Reshaping a nanobody against RsfS

The target is RsfS, a ribosomal silencing factor from Pseudomonadota, and the binder is a nanobody.

Target sequence: MSFVSEAENPLVLPANLSPAEVLAAVVKALEDKKAVDVVTLDLAGRTPLADFMVIATGNSDRQVKALADAVEEATRDMGIKGMRPEGLTTCHWVLMDLGDVIVHLFLPEARQFYNLEKLWTAPASEAFEADQ

Starting nanobody: QVQLVESGGGLVQAGGSLRLSCAASGRLRLILVIGWFRQAPGKERESVAAIDWWVGNTHYADSVKGRFTISRDNSKNTVYLQMNSLKPEDTAVYYCAAGVPNPDSGPPLKVYWGQGTQVTVSS

The target site spans strands (Trp93, Leu95, Asp97), helices (Tyr114, Leu119, Trp120) and loops (Leu49, Glu86, Phe128). Every structure and binding effect here is computed, not measured.

Each mutant is built on and compared with the template, the best design so far. Replacements are always in the binder, and the residues they touch are the target's. Numbering is sequential along each chain, not an antibody scheme.

1. Problem: Leu32 in CDR1 touches Trp93 and Leu119 and hydrogen-bonds to Trp120 through the backbone. Pro103 in CDR3 meets Glu86, Gly87 and Trp93. How do Leu32→Val and Pro103→Ala change predicted affinity? Solution: It falls. Val32 touches Trp93 and Tyr114, while Ala103 has only a backbone hydrogen bond with Thr90. The smaller side chains probably cover less hydrophobic surface.

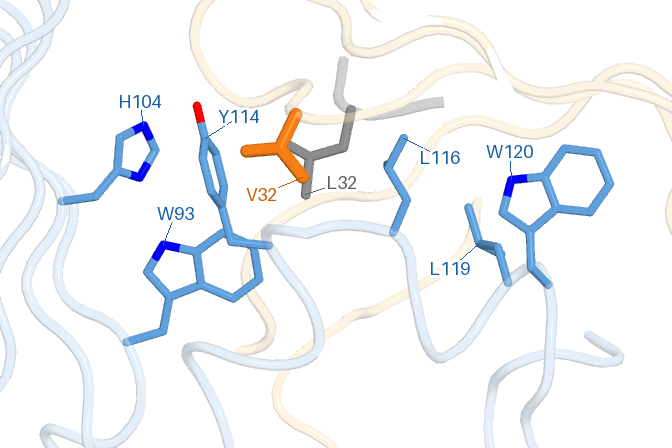
Leu32→Val near the target's Trp93 and Tyr114, with the old side chain gray, the new orange and target residues blue. Throughout, dashed lines are the polar contacts of just the one model drawn; a bond that most other predictions lack is treated as absent in the text.

2. Problem: Leu32's neighbor Val33 rests against Phe128. Does a mutant with Leu32→Phe and Val33→Thr retain, exceed or fall short of the template's predicted binding? Solution: It falls short. Phe32 adds His104, Tyr114 and Leu116, but the Trp120 hydrogen bond disappears, and polar Thr33 leaves Phe128. Those losses may outweigh the gains.

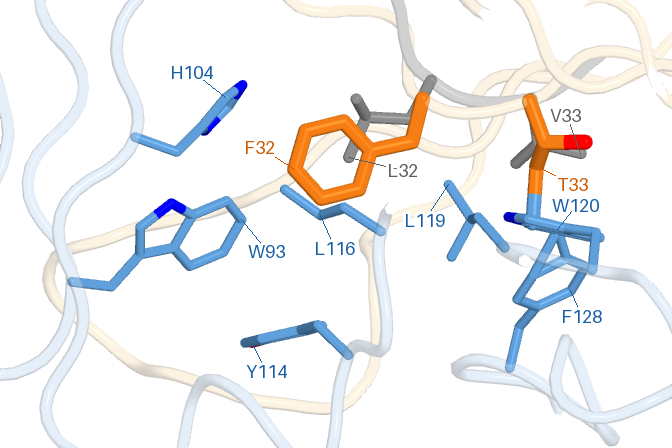
Leu32→Phe and Val33→Thr with the target's Trp93, Leu119 and Phe128.

3. Problem: In CDR3, Pro101 touches Trp93 and Leu95, and Pro108 touches Ala130. If only predicted improvements make the budget, do Pro101→Val and Pro108→Tyr qualify? Solution: No, predicted binding goes down. Val101 keeps only Trp93, while Tyr108 reaches Phe113 and forms a backbone hydrogen bond with Tyr114. Removing two prolines may loosen the loop.

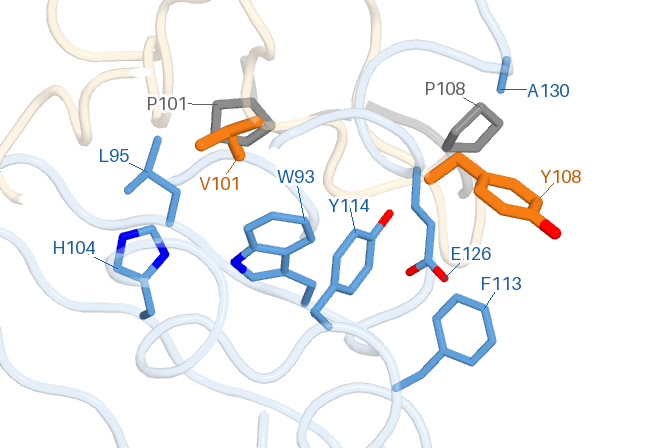
Pro101→Val and Pro108→Tyr with the target's Trp93, Phe113 and Tyr114.

4. Problem: Leu32 sits against Trp93 and Leu119, and Asp104 in CDR3 against Gly87 and Thr89. What do Leu32→Met and Asp104→Leu do to predicted affinity? Solution: It drops, and the binder shifts position. Met32 touches only Trp120, and Leu104 merely grazes Thr90. Both positions lose their original partners, a likely cost.

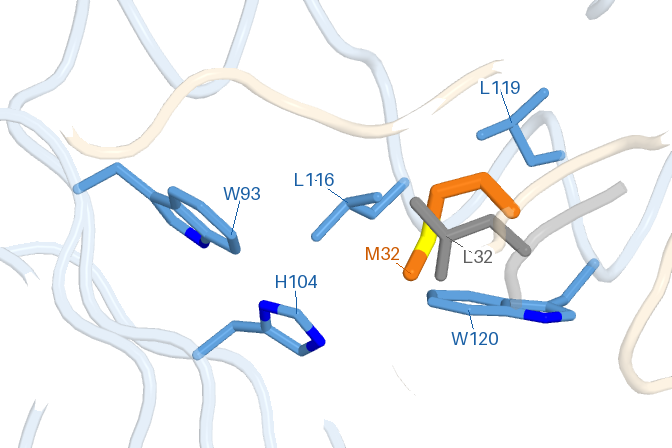
Leu32→Met near the target's Trp93 and Trp120.

5. Problem: Trp54 in CDR2 nestles among Leu43, Thr47, Leu49, Ala50, Met53 and Ile102. Tyr112 in CDR3 has no lasting contact. How does a mutant with Trp54→Ala and Tyr112→Glu compare with the template? Solution: Its predicted binding is weaker. The binder moves, Ala54 meets only Trp120, and Glu112 stays clear of the target. Vacating the largely hydrophobic patch is the likely cause.

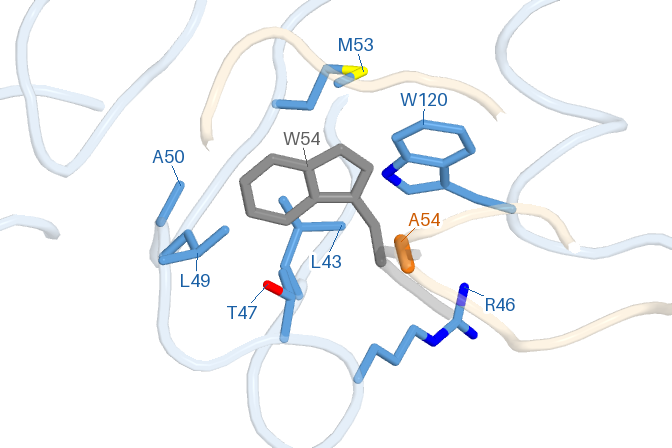
Trp54→Ala with the target's Leu43, Leu49, Met53 and Trp120.

6. Problem: Arg27 in CDR1 forms a salt bridge with Glu86, and Leu109 in CDR3 lies against Trp93 and Ala127. Do Arg27→Lys and Leu109→Glu earn a place in the budget? Solution: No, predicted binding drops sharply. Lys27 keeps the bridge, but Glu109 only brushes Tyr114 and Ala127, and the binder's Leu32 loses Trp93. A charge probably suits this nonpolar surface poorly.

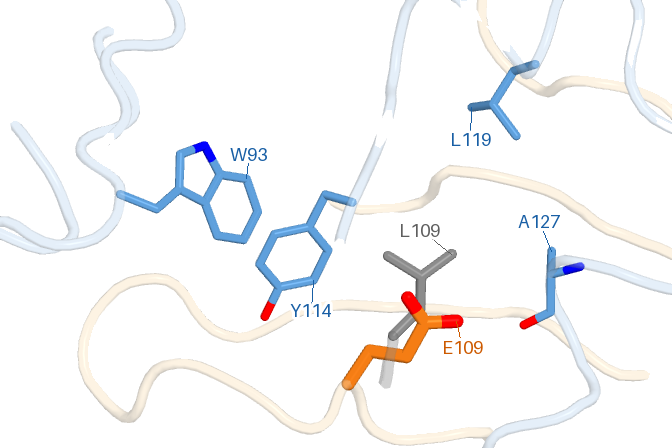
Leu109→Glu near the target's Trp93, Tyr114 and Ala127.

7. Problem: Asp104 touches Gly87 and Thr89, and Leu109 touches Trp93 and Ala127. Where does predicted affinity go with Asp104→Glu and Leu109→Glu? Solution: It falls. Glu104 hydrogen-bonds to Thr89 and the Gly87 backbone, but Glu109 again makes only glancing contact. The shared glutamate is the common suspect, though it is never tested alone.

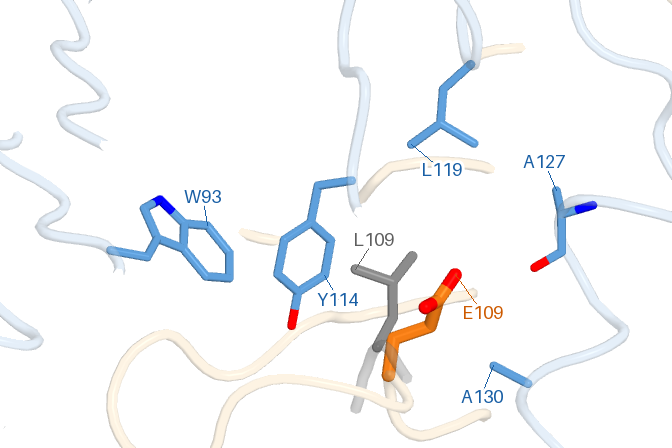
Leu109→Glu with the target's Trp93, Ala127 and Ala130.

8. Problem: Asp52 and Val55 in CDR2 both lean on Trp120. Does a mutant with Asp52→Gly and Val55→Pro match, beat or trail the template? Solution: It trails in predicted binding. Pro55 keeps Trp120, Gly52 hardly reaches it, and the binder's Trp54 loses Leu49 and Ile102. Altered backbone flexibility may unseat that tryptophan.

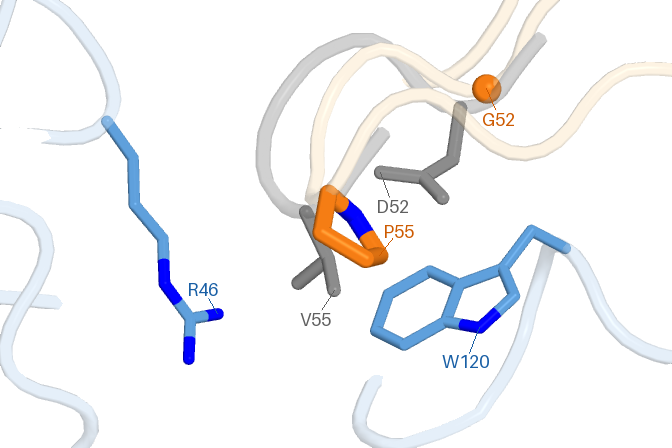
Asp52→Gly and Val55→Pro near the target's Arg46 and Trp120.

9. Problem: Leu32 contacts Trp93, Leu119 and Trp120, while the binder's Ala97 in CDR3 touches Phe128. Do Leu32→Ile and Ala97→Phe qualify as an improvement? Solution: No, predicted binding declines. The pose changes: Ile32 meets Trp93, Leu116 and Leu119 without the Trp120 hydrogen bond, and Phe97 only skims Trp120. The new ring may be too bulky to sit beside Phe128.

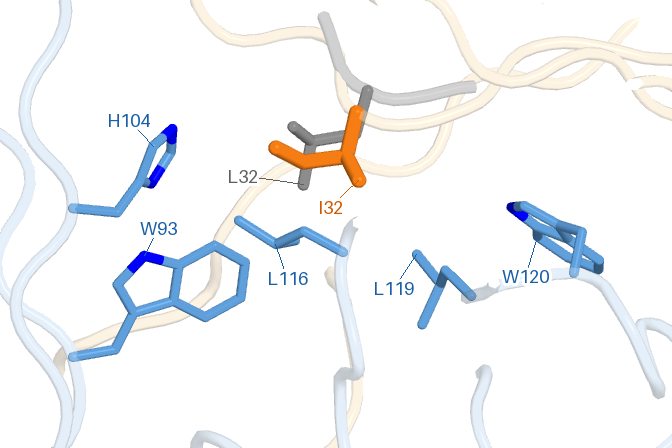
Leu32→Ile among the target's Trp93, Leu116 and Leu119.

10. Problem: Asp52 touches Trp120, and Leu109 touches Trp93 and Ala127. How does predicted affinity respond to Asp52→Asn and Leu109→Phe? Solution: It holds about steady, so the template stays. Asn52 moves to Leu119, and Phe109 meets Tyr114, Ala124 and Ala127. Unlike glutamate, phenylalanine plausibly replaces the nonpolar packing it gives up.

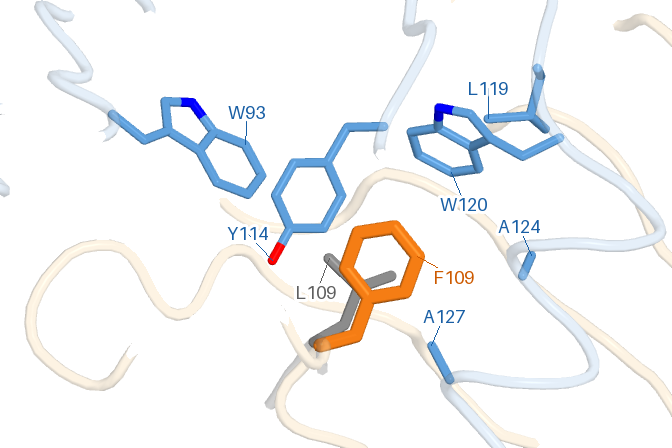
Leu109→Phe near the target's Tyr114, Ala124 and Ala127.

11. Problem: Leu30 in CDR1 grazes Glu86 and Leu95, and Asp52 rests on Trp120. Does a mutant with Leu30→Ile and Asp52→Leu retain, exceed or fall short of the template's predicted binding? Solution: It falls short. Ile30 brushes Leu95, while Leu52 touches both Leu119 and Trp120. These contacts do not explain the decline.

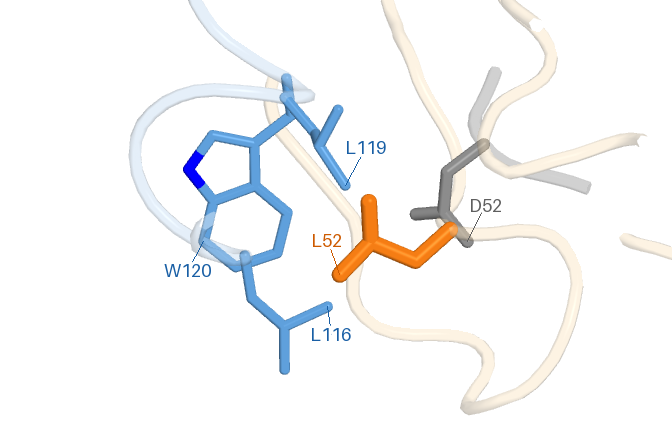
Asp52→Leu near the target's Leu119 and Trp120.

12. Problem: Leu30 lies at the edge of Glu86 and Leu95, and Tyr112 has no stable partner. Do Leu30→Arg and Tyr112→Glu make the budget? Solution: Yes, predicted binding goes up, and this mutant becomes the template. Arg30 forms a salt bridge with Glu86, and the binder's Asp104 gains a hydrogen bond to Thr89. Glu112 remains out of contact, so the new charge pairing is the likelier contributor, though it is not isolated.

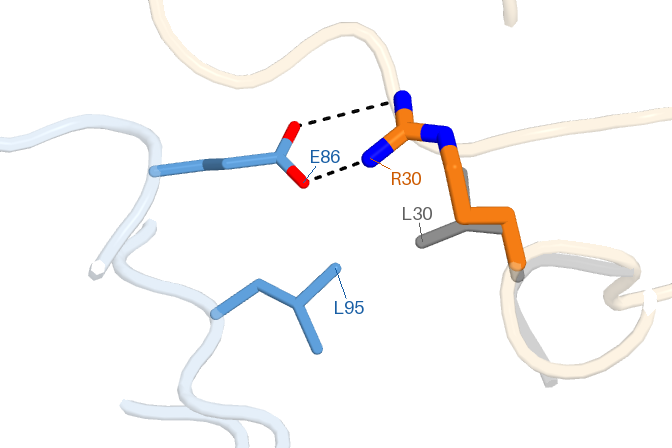
Leu30→Arg beside the target's Glu86 and Leu95.

13. Problem: In the new template, Leu32 touches Trp93, and Gly35 in CDR1 just reaches Phe128. How do Leu32→Phe and Gly35→Pro change predicted affinity? Solution: It falls steeply. Phe32 adds His104, Leu116 and Trp120, and Pro35 settles against Phe128, so their contacts offer little explanation. Proline may strain the backbone where glycine fitted.

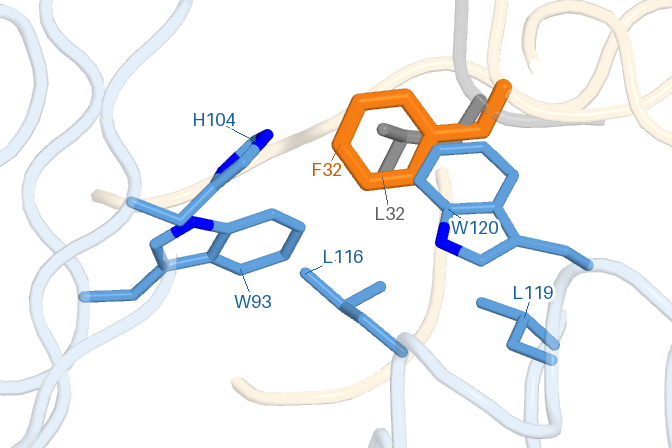
Leu32→Phe among the target's Trp93, His104, Leu116 and Trp120.

14. Problem: Arg29 in CDR1 touches Leu49 and Ile102 and forms a salt bridge with the target's Asp97. The binder's Ala97 grazes Phe128. How does a mutant with Arg29→Leu and Ala97→Tyr compare with the template? Solution: Its predicted binding falls far short. The complex cannot be modelled reliably, so new contacts are unknown. Losing the salt bridge, crowding position 97, or both could be responsible.

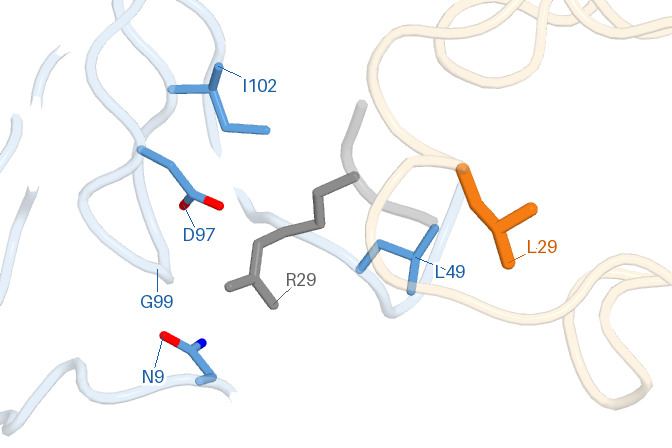
Arg29→Leu laid onto the template's pose, near the target's Leu49, Asp97 and Ile102.

15. Problem: Asn57 in CDR2 hydrogen-bonds to the Trp120 backbone, and Pro101 touches Trp93 and Leu95. Do Asn57→Leu and Pro101→Ala qualify as an improvement? Solution: Yes, predicted binding rises, and both are carried forward. Leu57 lies against Trp120, and Ala101 keeps Trp93. Nonpolar packing on tryptophan may be worth more than the lost hydrogen bond, but neither replacement is tested alone.

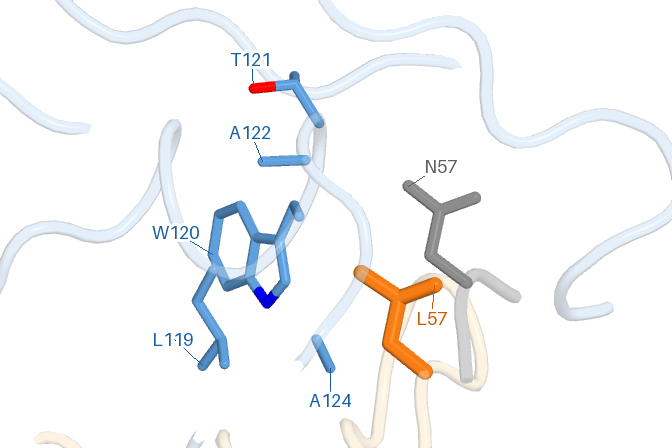
Asn57→Leu near the target's Leu119, Trp120 and Thr121.

The best design is mutant 15, carrying Leu30→Arg, Asn57→Leu, Pro101→Ala and Tyr112→Glu. It has a confidently modelled interface and is predicted to bind far better than the starting nanobody.

Final sequence: QVQLVESGGGLVQAGGSLRLSCAASGRLRRILVIGWFRQAPGKERESVAAIDWWVGLTHYADSVKGRFTISRDNSKNTVYLQMNSLKPEDTAVYYCAAGVANPDSGPPLKVEWGQGTQVTVSS

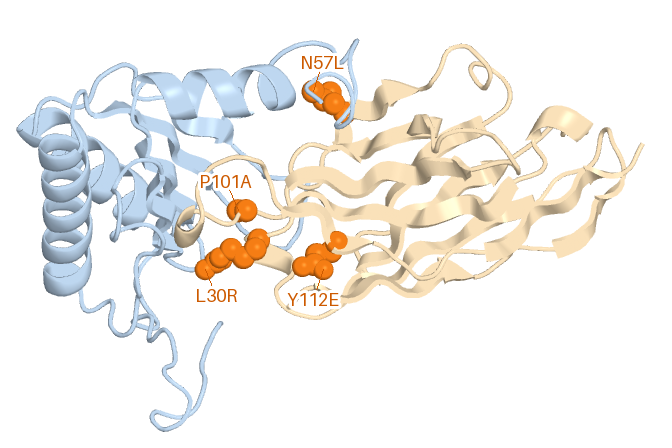
The final complex, with the target pale blue, the binder pale orange and side chains that differ from the start as orange spheres.

What does RsfS want from a binder? The predictions favor positive charge in CDR1: Arg27 pairs with the target's Glu86, Arg29 with its Asp97, and Arg30 with both. Elsewhere they favor mostly nonpolar packing. The binder's Trp54 covers the patch around Leu49 and Met53, and its Val55 and Leu57 lie on Trp120. Its Leu32, Ala101, Pro103 and Leu109 gather around Trp93, while its Val33, Phe37 and Val111 meet Phe128.

The predictions argue against shrinking binder position 54, replacing Leu32 or Arg29, or putting glutamate at 109, an aromatic ring at 97 or proline at 35. Because replacements always come in pairs, each of these warnings is an inference.